# Editing a minibinder against MoaD

The target is MoaD from Thermosipho, the small sulfur-carrying subunit of molybdopterin synthase.

Target sequence: MKVNFIGGIRYLIGIKELEVNFGNLDDIFKEISKKIGKTLNFIIDKENNKTFVVLKENGKELRFSVVIHNNGENILKKEQLEDGDLSIIMPVGGG

Starting binder, 89 residues: EITLKEFLKRYFPPDPGQKLSVRIVRDGDNLMVFGYIKDKNGIENVRAQSIPEKKIKDPVIEKSIEAFLDVGEKSDLDKMILVSDLLNQ

Backbone model:
């Protein structure tokens, strides 16, 4: 499964993409964390239709809003993930 | 064209009593600016804004960018420019 980091998140974690074994979202984030050497977790707030990523680095916790797509479809609208692509999108405002 | 201070006031207006820390990286022809706001639990909430580098006319910004680029892709928060005090004055 290919994981794509889109927008500002690339500069927060230091990579734009990586390969992981297909699995549930928890297992995917555990494998990402091992490969980048930093703890990366997610929080799904279904009540407000929001997803966050939490990055733990140097004793600090960074939280930022993301949209997660699986094969082009928002994961909040899916019952389960499908093998293929996972995109973790941190929105970037423009000037 | 705008200064760094004008850009930060426009896109990262401080809430009363909150401190803004800023990290700036070069993303092609753009500057990507990250704003960090610490909540009551010590978690840093992060947002990002992008602006073409040519639109920023500020000598401080140029020196800061050069310093971060010489260190590579380091995202160490200790190297961030603390700009909240400038915006709150």
């Amino acid at each position: 499964m290919k994981v794509n980091f889109i927008g500002g998140i690339r500069y927060l974690i230091g990579i734009k993409e990586l390969e992981v074994n297909f699995g549930n979202l928890d297992d995917i984030f555990k494998e990402i964390s091992k490969k980048i050497g930093k703890t990366l977790n997610f929080i799904i707030d279904k009540e407000n239709n929001k997803t966050f990523v939490v990055l733990k680095e140097n004793g600090k916790e960074l939280r930022f809003s993301v949209v997660i797509h699986n094969n082009g479809e928002n994961i909040l609208k899916k019952e389960q993930l499908e093998d293929g692509d996972l995109s973790i999108i941190m929105p970037v405002g423009g000037g | 064209e705008i200064t760094l201070k004008e850009f930060l006031k426009r896109y990262f207006p401080p809430d009363p009593g909150q401190k803004l820390s800023v990290r700036i990286v070069r993303d092609g022809d753009n500057l990507m600016v990250f704003g960090y706001i610490k909540d009551k639990n010590g978690i840093e909430n992060v947002r990002a804004q992008s602006i073409p580098e040519k639109k920023i006319k500020d000598p401080v910004i140029e020196k800061s960018i050069e310093a971060f680029l010489d260190v590579g892709e380091k995202s160490d928060l200790d190297k961030m420019i603390l700009v909240s005090d400038l915006l709150n004055q």

The site on MoaD spans a helix bearing Tyr11 and Leu12, a strand from Lys60 to Phe64, and the tail from Met90 to Gly95. All structures and binding outcomes here are computational estimates, and none has been measured. Each round edits the best binder so far, called the template.

## Round 1: glutamate 44 to tyrosine, glutamine 49 to tyrosine

Introduced into the binder, these edits improve predicted affinity. Tyr44 keeps the backbone hydrogen bonds to target Glu61 and Arg63 and extends its packing from target Leu62 to Lys60, plausibly because a ring suits lysine's long carbon chain. Tyr49 rests on target Gly93, as glutamine did. Both edits enter the template.

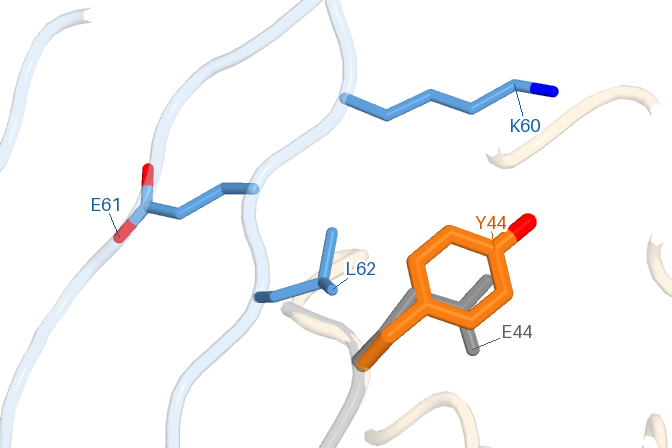
Glutamate 44 to tyrosine, old side chain gray and new orange, with target Lys60, Glu61 and Leu62 in blue. The close-ups each come from a single predicted structure, whose polar contacts are dashed; the text counts only contacts that most of the models share.

## Round 2: tyrosine 36 to phenylalanine, isoleucine 43 to threonine, alanine 48 to valine, serine 75 to isoleucine

If these edits go ahead, the template is predicted to be outperformed. Phe36 adds contact with target Leu12, Val48 reaches target Met90 and Val92, and Thr43 gains a hydrogen bond to target Glu61. Position 75 switches from target Leu12 to Tyr11.

Better hydrophobic packing may outweigh the polar links lost, including binder Asp27's salt bridge to target Arg10, though no single edit can take credit. All four carry forward.

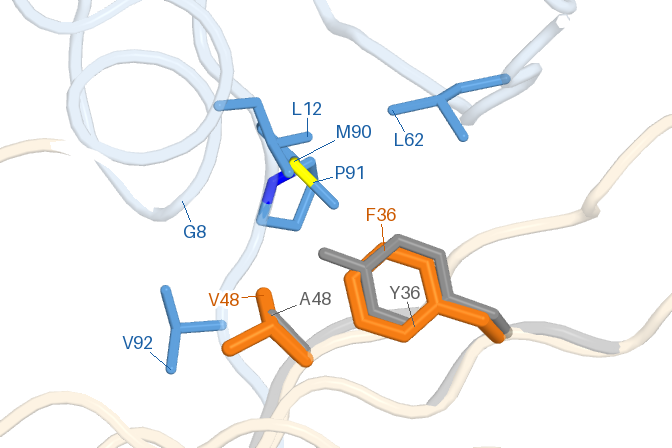
Alanine 48 to valine and tyrosine 36 to phenylalanine, with target Leu12, Leu62, Met90 and Val92.

## Round 3: methionine 32 to alanine, arginine 47 to aspartate

The model suggests this pair leaves affinity about where it was. Ala32 gives up methionine's contacts with target Tyr11 and Val92, which therefore seem dispensable, while Asp47 only grazes target Met90. The template stands.

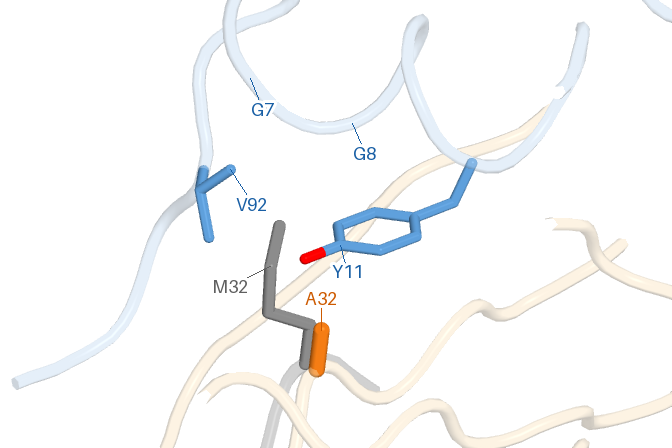
Methionine 32 to alanine, with target Tyr11 and Val92.

## Round 4: glycine 42 to asparagine, tyrosine 44 to valine, glutamate 73 to phenylalanine, leucine 77 to tyrosine

In this model, the edits appear to leave the binder far worse at binding MoaD. Val44 loses target Lys60, and Tyr77 leaves target Glu57 and Leu62 for that lysine. The binder shifts, breaking hydrogen bonds from its Thr43 and Asn45 to the target strand. New contacts made by binder Asn42 and Phe73 apparently cannot compensate.

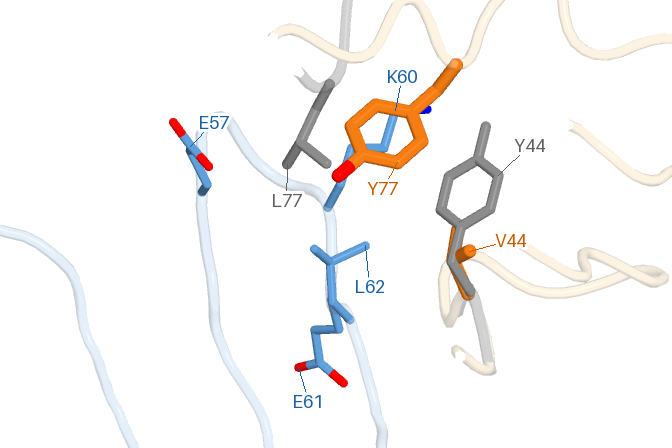
Tyrosine 44 to valine and leucine 77 to tyrosine, with target Glu57, Lys60 and Leu62.

## Round 5: arginine 26 to asparagine, methionine 32 to valine

On this prediction, the pair would make binding essentially no different. Val32 keeps target Tyr11 but loses Val92, and Asn26 drops only a glancing contact. Position 32 again seems to tolerate a smaller side chain, and the template is unchanged.

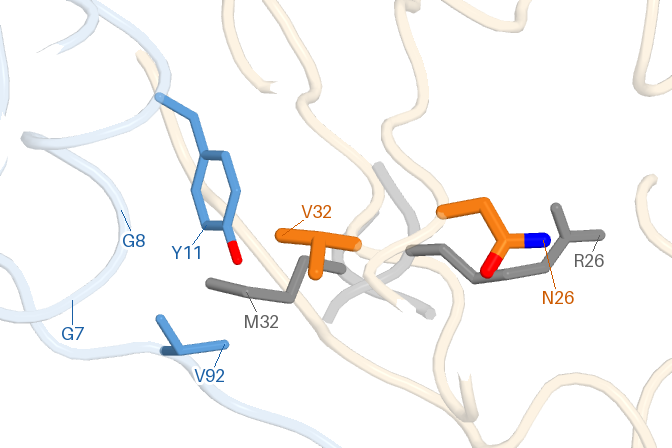
Methionine 32 to valine and arginine 26 to asparagine, with target Tyr11 and Val92.

## Round 6: phenylalanine 34 to isoleucine, glycine 42 to arginine, tyrosine 44 to phenylalanine, asparagine 45 to tyrosine

When these edits are modeled, the complex is greatly destabilized. No reliable arrangement emerges, so the cause is uncertain. In the template, Phe34 covers target Gly8, Tyr11 and Leu12, and Asn45 hydrogen-bonds to target Arg63, so either could be a costly loss.

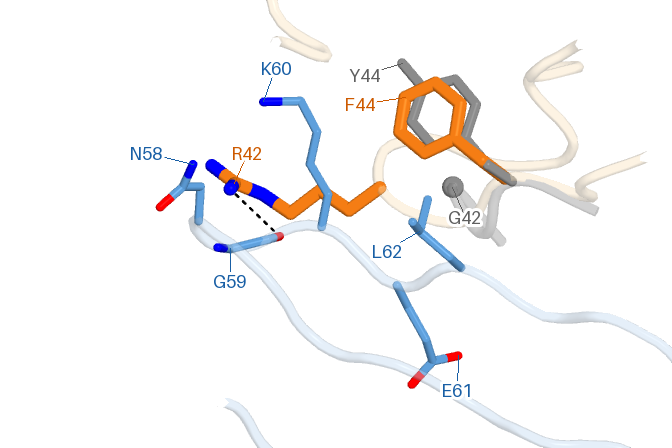
Tyrosine 44 to phenylalanine and glycine 42 to arginine, with target Lys60, Glu61 and Leu62.

## Round 7: phenylalanine 36 to tyrosine, serine 50 to glutamate, glutamate 73 to aspartate, isoleucine 75 to glutamate

Built into the binder, these edits severely compromise predicted affinity. Tyr36 loses target Leu12, Glu75 lets go of target Tyr11, and Glu50 loses the backbone hydrogen bond to target Gly95. A charged side chain is probably a poor substitute for isoleucine against the helix's hydrophobic face.

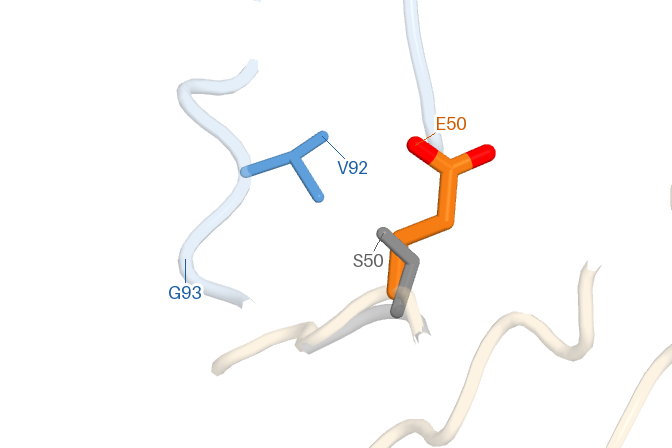
Serine 50 to glutamate, with target Val92 and Gly93.

## Round 8: arginine 26 to tyrosine, phenylalanine 36 to tryptophan, tyrosine 49 to serine, glutamate 73 to threonine

Should these edits be made, the template is expected to remain much the better binder. The variant cannot be placed with confidence. Tryptophan might overfill Phe36's space by target Leu12 and Leu62, and serine might miss Tyr49's contact with target Gly93, but both are guesses.

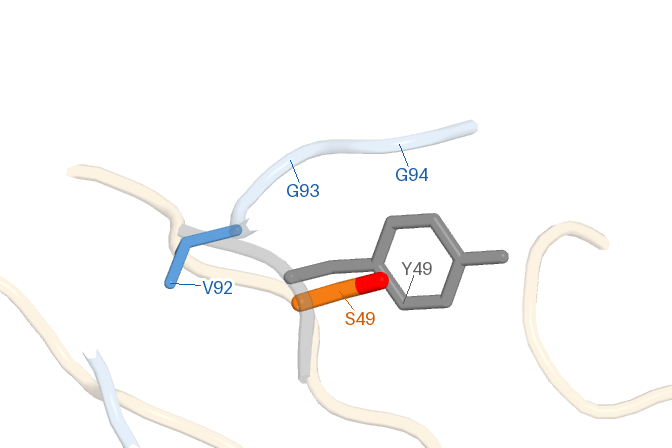
Tyrosine 49 to serine, with target Val92, Gly93 and Gly94.

## Round 9: proline 16 to valine, alanine 67 to lysine, lysine 74 to serine, leucine 77 to phenylalanine

The model puts affinity far lower after these edits. Ser74 hydrogen-bonds to target Lys38 but forfeits lysine's salt bridge to target Glu57 and its packing against Ile13 and Gly14. That may be the cost, since Phe77 touches more of the target than leucine did. Positions 16 and 67 stay off the interface, so contacts cannot reveal their part.

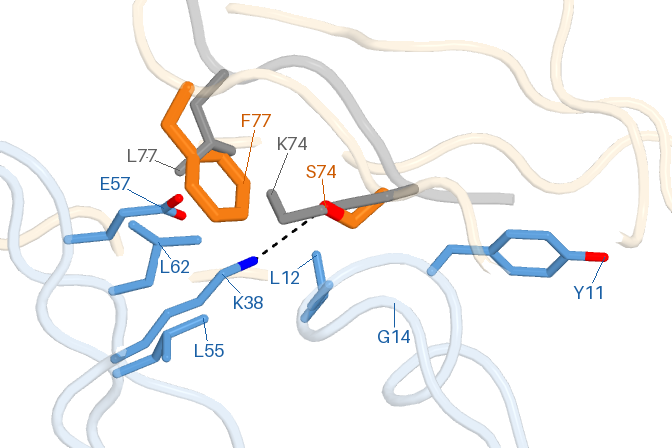
Lysine 74 to serine and leucine 77 to phenylalanine, with target Lys38, Glu57 and Leu62.

## Round 10: aspartate 27 to phenylalanine, threonine 43 to histidine, asparagine 45 to aspartate, aspartate 78 to tyrosine

As modeled, this binder appears much worse at holding MoaD. Phe27 loses the hydrogen bond to target Tyr11, and Tyr78 loses the salt bridge to target Lys60. His43 still engages target Glu61 and Asp45 forms a salt bridge with target Arg63, so suspicion falls on the two aspartates replaced by rings.

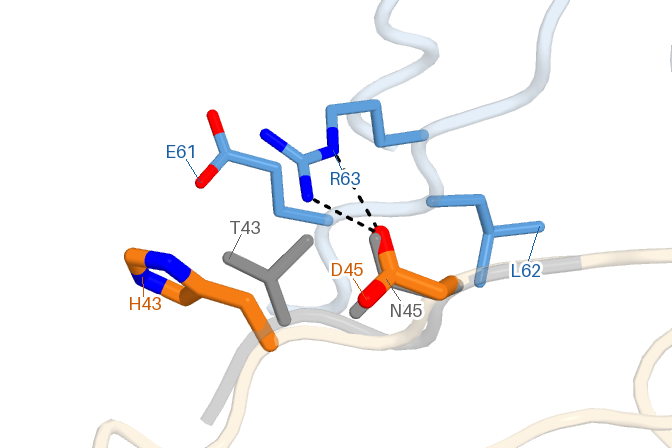
Threonine 43 to histidine and asparagine 45 to aspartate, with target Glu61 and Arg63.

## Round 11: tyrosine 11 to serine, threonine 43 to arginine, valine 46 to tyrosine, glutamate 73 to methionine

By this prediction, the edits would make binding far weaker. There is no trustworthy structure to explain why. The template's Val46 nestles against target Leu62, Phe64 and Met90, where tyrosine may not fit, and the binder's own Tyr11, also replaced here, normally meets target Gly94.

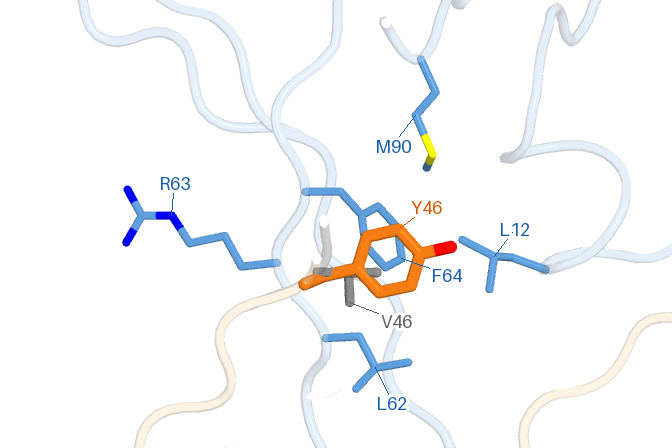
Valine 46 to tyrosine, with target Leu62, Phe64 and Met90.

## Round 12: threonine 43 to valine, valine 48 to methionine, serine 50 to glutamate, lysine 74 to serine

Modeled with these edits, the complex is destabilized. Val43 lacks the hydroxyl to bond with target Glu61, Met48 loses target Val92, and Glu50 loses the backbone pairing with target Gly93 and Gly95. Ser74 again gives up the salt bridge to target Glu57, so the damage may be shared.

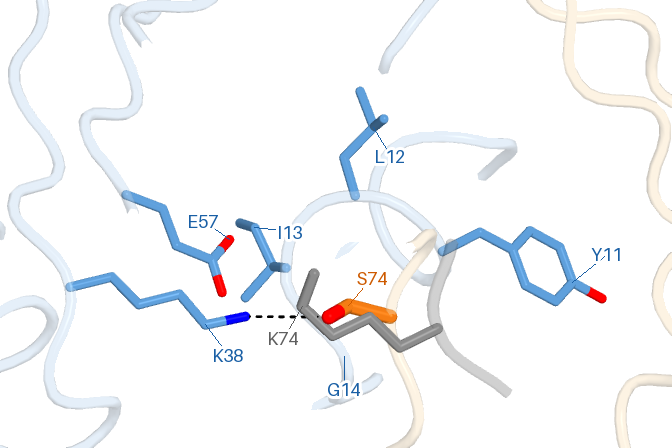
Lysine 74 to serine, with target Ile13, Gly14, Lys38 and Glu57.

## Round 13: tyrosine 11 to glycine, methionine 32 to leucine, phenylalanine 36 to histidine, proline 52 to glutamate

Introduced together, these edits give a sharply reduced computed affinity. His36 loses target Leu12 and only brushes Leu62, suggesting that a smaller, polar ring suits those leucines poorly. Binder Gly11 loses tyrosine's contact with target Gly94 and might also loosen its own helix.

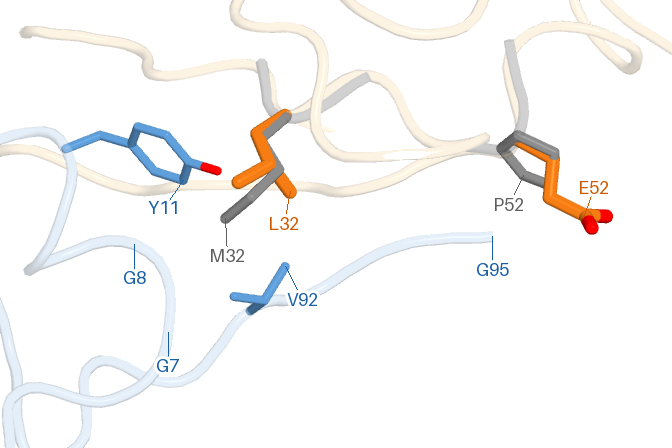
Methionine 32 to leucine and proline 52 to glutamate, with target Tyr11, Val92 and Gly95.

## Round 14: arginine 47 to lysine, glutamate 73 to tryptophan, isoleucine 75 to valine, aspartate 78 to lysine

If this set goes ahead, the template is predicted to stay the better binder. Trp73 and Val75 both lie against target Tyr11, but reversing the charge at position 78 removes the salt bridge to target Lys60, a plausible cause. Binder Tyr11 also slips off target Gly94.

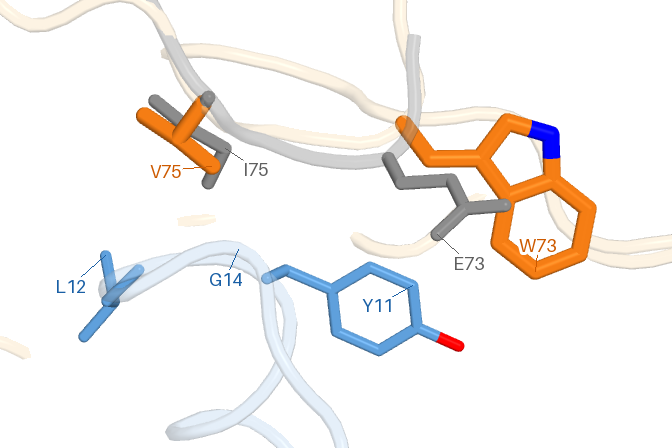
Glutamate 73 to tryptophan and isoleucine 75 to valine, with target Tyr11, Leu12 and Gly14.

## Round 15: valine 25 to tyrosine, leucine 77 to glutamate

The model suggests this pair lowers affinity. Tyr25 keeps valine's contact with target Tyr11, whereas Glu77 loses target Glu57 and Leu62. An acid is probably unwelcome beside another acid and a leucine. Nearby, binder Lys74 comes away from target Ile13 and Gly14.

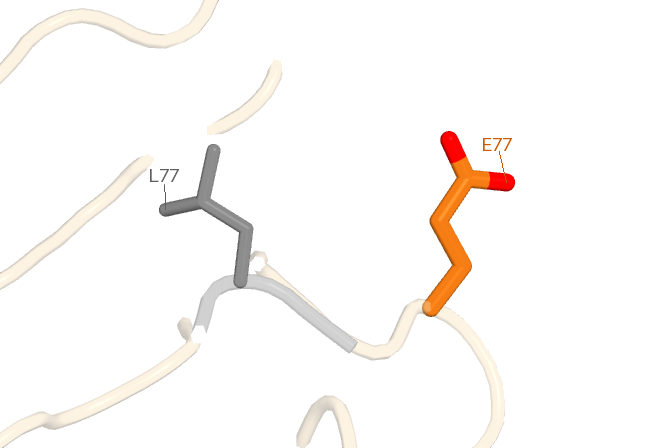
Leucine 77 to glutamate, with the old binder overlaid on the new pose and no target residue near enough to draw.

## Round 16: valine 25 to isoleucine, tyrosine 49 to phenylalanine, serine 50 to glutamate, isoleucine 75 to glutamate

In this model, the edits appear to produce a far poorer binder. The conservative Ile25 and Phe49 preserve their contacts, but Glu50 loses target Gly95 and Glu75 loses target Tyr11. This echoes round 7 and points toward the glutamates without separating them.

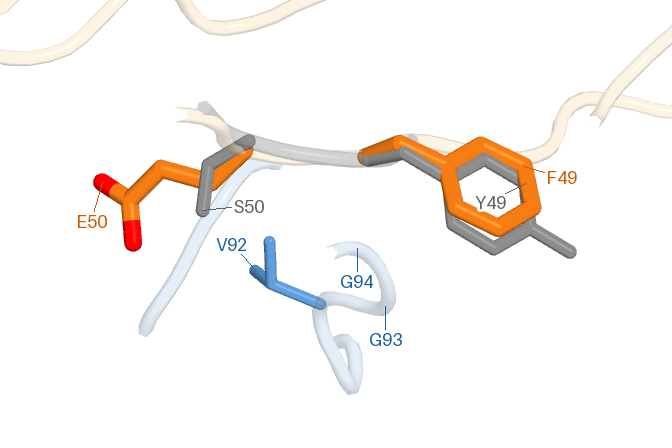
Serine 50 to glutamate and tyrosine 49 to phenylalanine, with target Val92, Gly93 and Gly94.

## Round 17: valine 48 to leucine, glutamate 73 to isoleucine

On this prediction, the pair would weaken binding. Leu48 keeps target Met90 but loses Val92, and binder Ser50 loses its backbone bond to target Gly93. As with methionine, a longer side chain at 48 may displace the target's tail. Ile73's closer contact with target Gly14 does not seem to offset this.

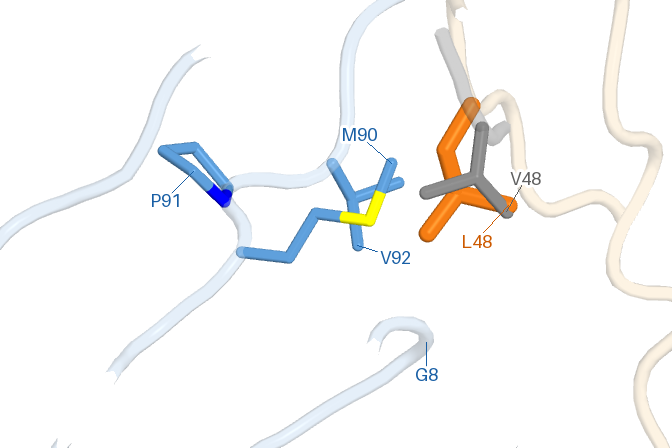
Valine 48 to leucine, with target Met90, Pro91 and Val92.

## Round 18: tyrosine 44 to glutamate, serine 50 to alanine, isoleucine 61 to leucine, isoleucine 75 to serine

When this set is modeled, the complex is less stable. Back at their starting residues, positions 44 and 75 lose target Lys60 and Tyr11 respectively, probably undoing earlier gains. Ala50 loses the bond to target Gly95, while Leu61 stays clear of the interface.

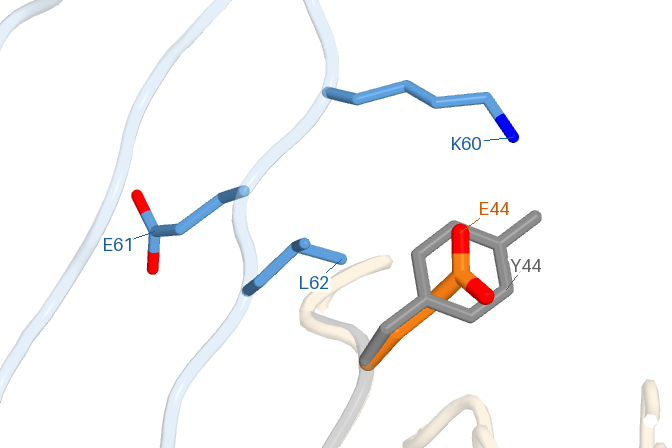
Tyrosine 44 to glutamate, with target Lys60, Glu61 and Leu62.

## The final design

The best design is the template from round 2, predicted to bind far better than the start. It carries Tyr44 and Tyr49 from round 1, plus Phe36, Thr43, Val48 and Ile75.

Final sequence: EITLKEFLKRYFPPDPGQKLSVRIVRDGDNLMVFGFIKDKNGTYNVRVYSIPEKKIKDPVIEKSIEAFLDVGEKIDLDKMILVSDLLNQ

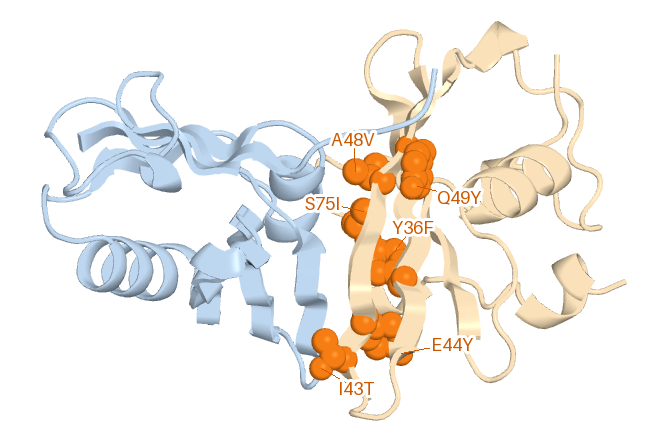
The final complex, with the target pale blue, the binder pale orange and side chains that differ from the start as orange spheres.

## What MoaD wants from a binder

The predictions favor a binder strand whose backbone pairs with target Glu61 and Arg63 through positions 44 and 46, and with target Gly93 and Gly95 through 48 and 50. Along it, they favor tyrosine at 44 and 49, compact valines at 46 and 48, serine at 50, and hydrogen-bonding side chains at 43 and 45.

Against the target helix and Leu62, the preferred binder residues are hydrophobic: Phe34, Phe36, Ile75 and Leu77. Around them, binder Asp27, Lys74 and Asp78 supply polar partners for target Tyr11, Glu57 and Lys60 respectively. Binder position 32 can shrink at little predicted cost.

The predictions disfavor larger side chains at 46 and 48, a polar or oversized ring at 36, glutamate at 50, 75 or 77, and removal of the salt bridges at 74 and 78. Because every round combines edits, these preferences remain inferences about the individual positions.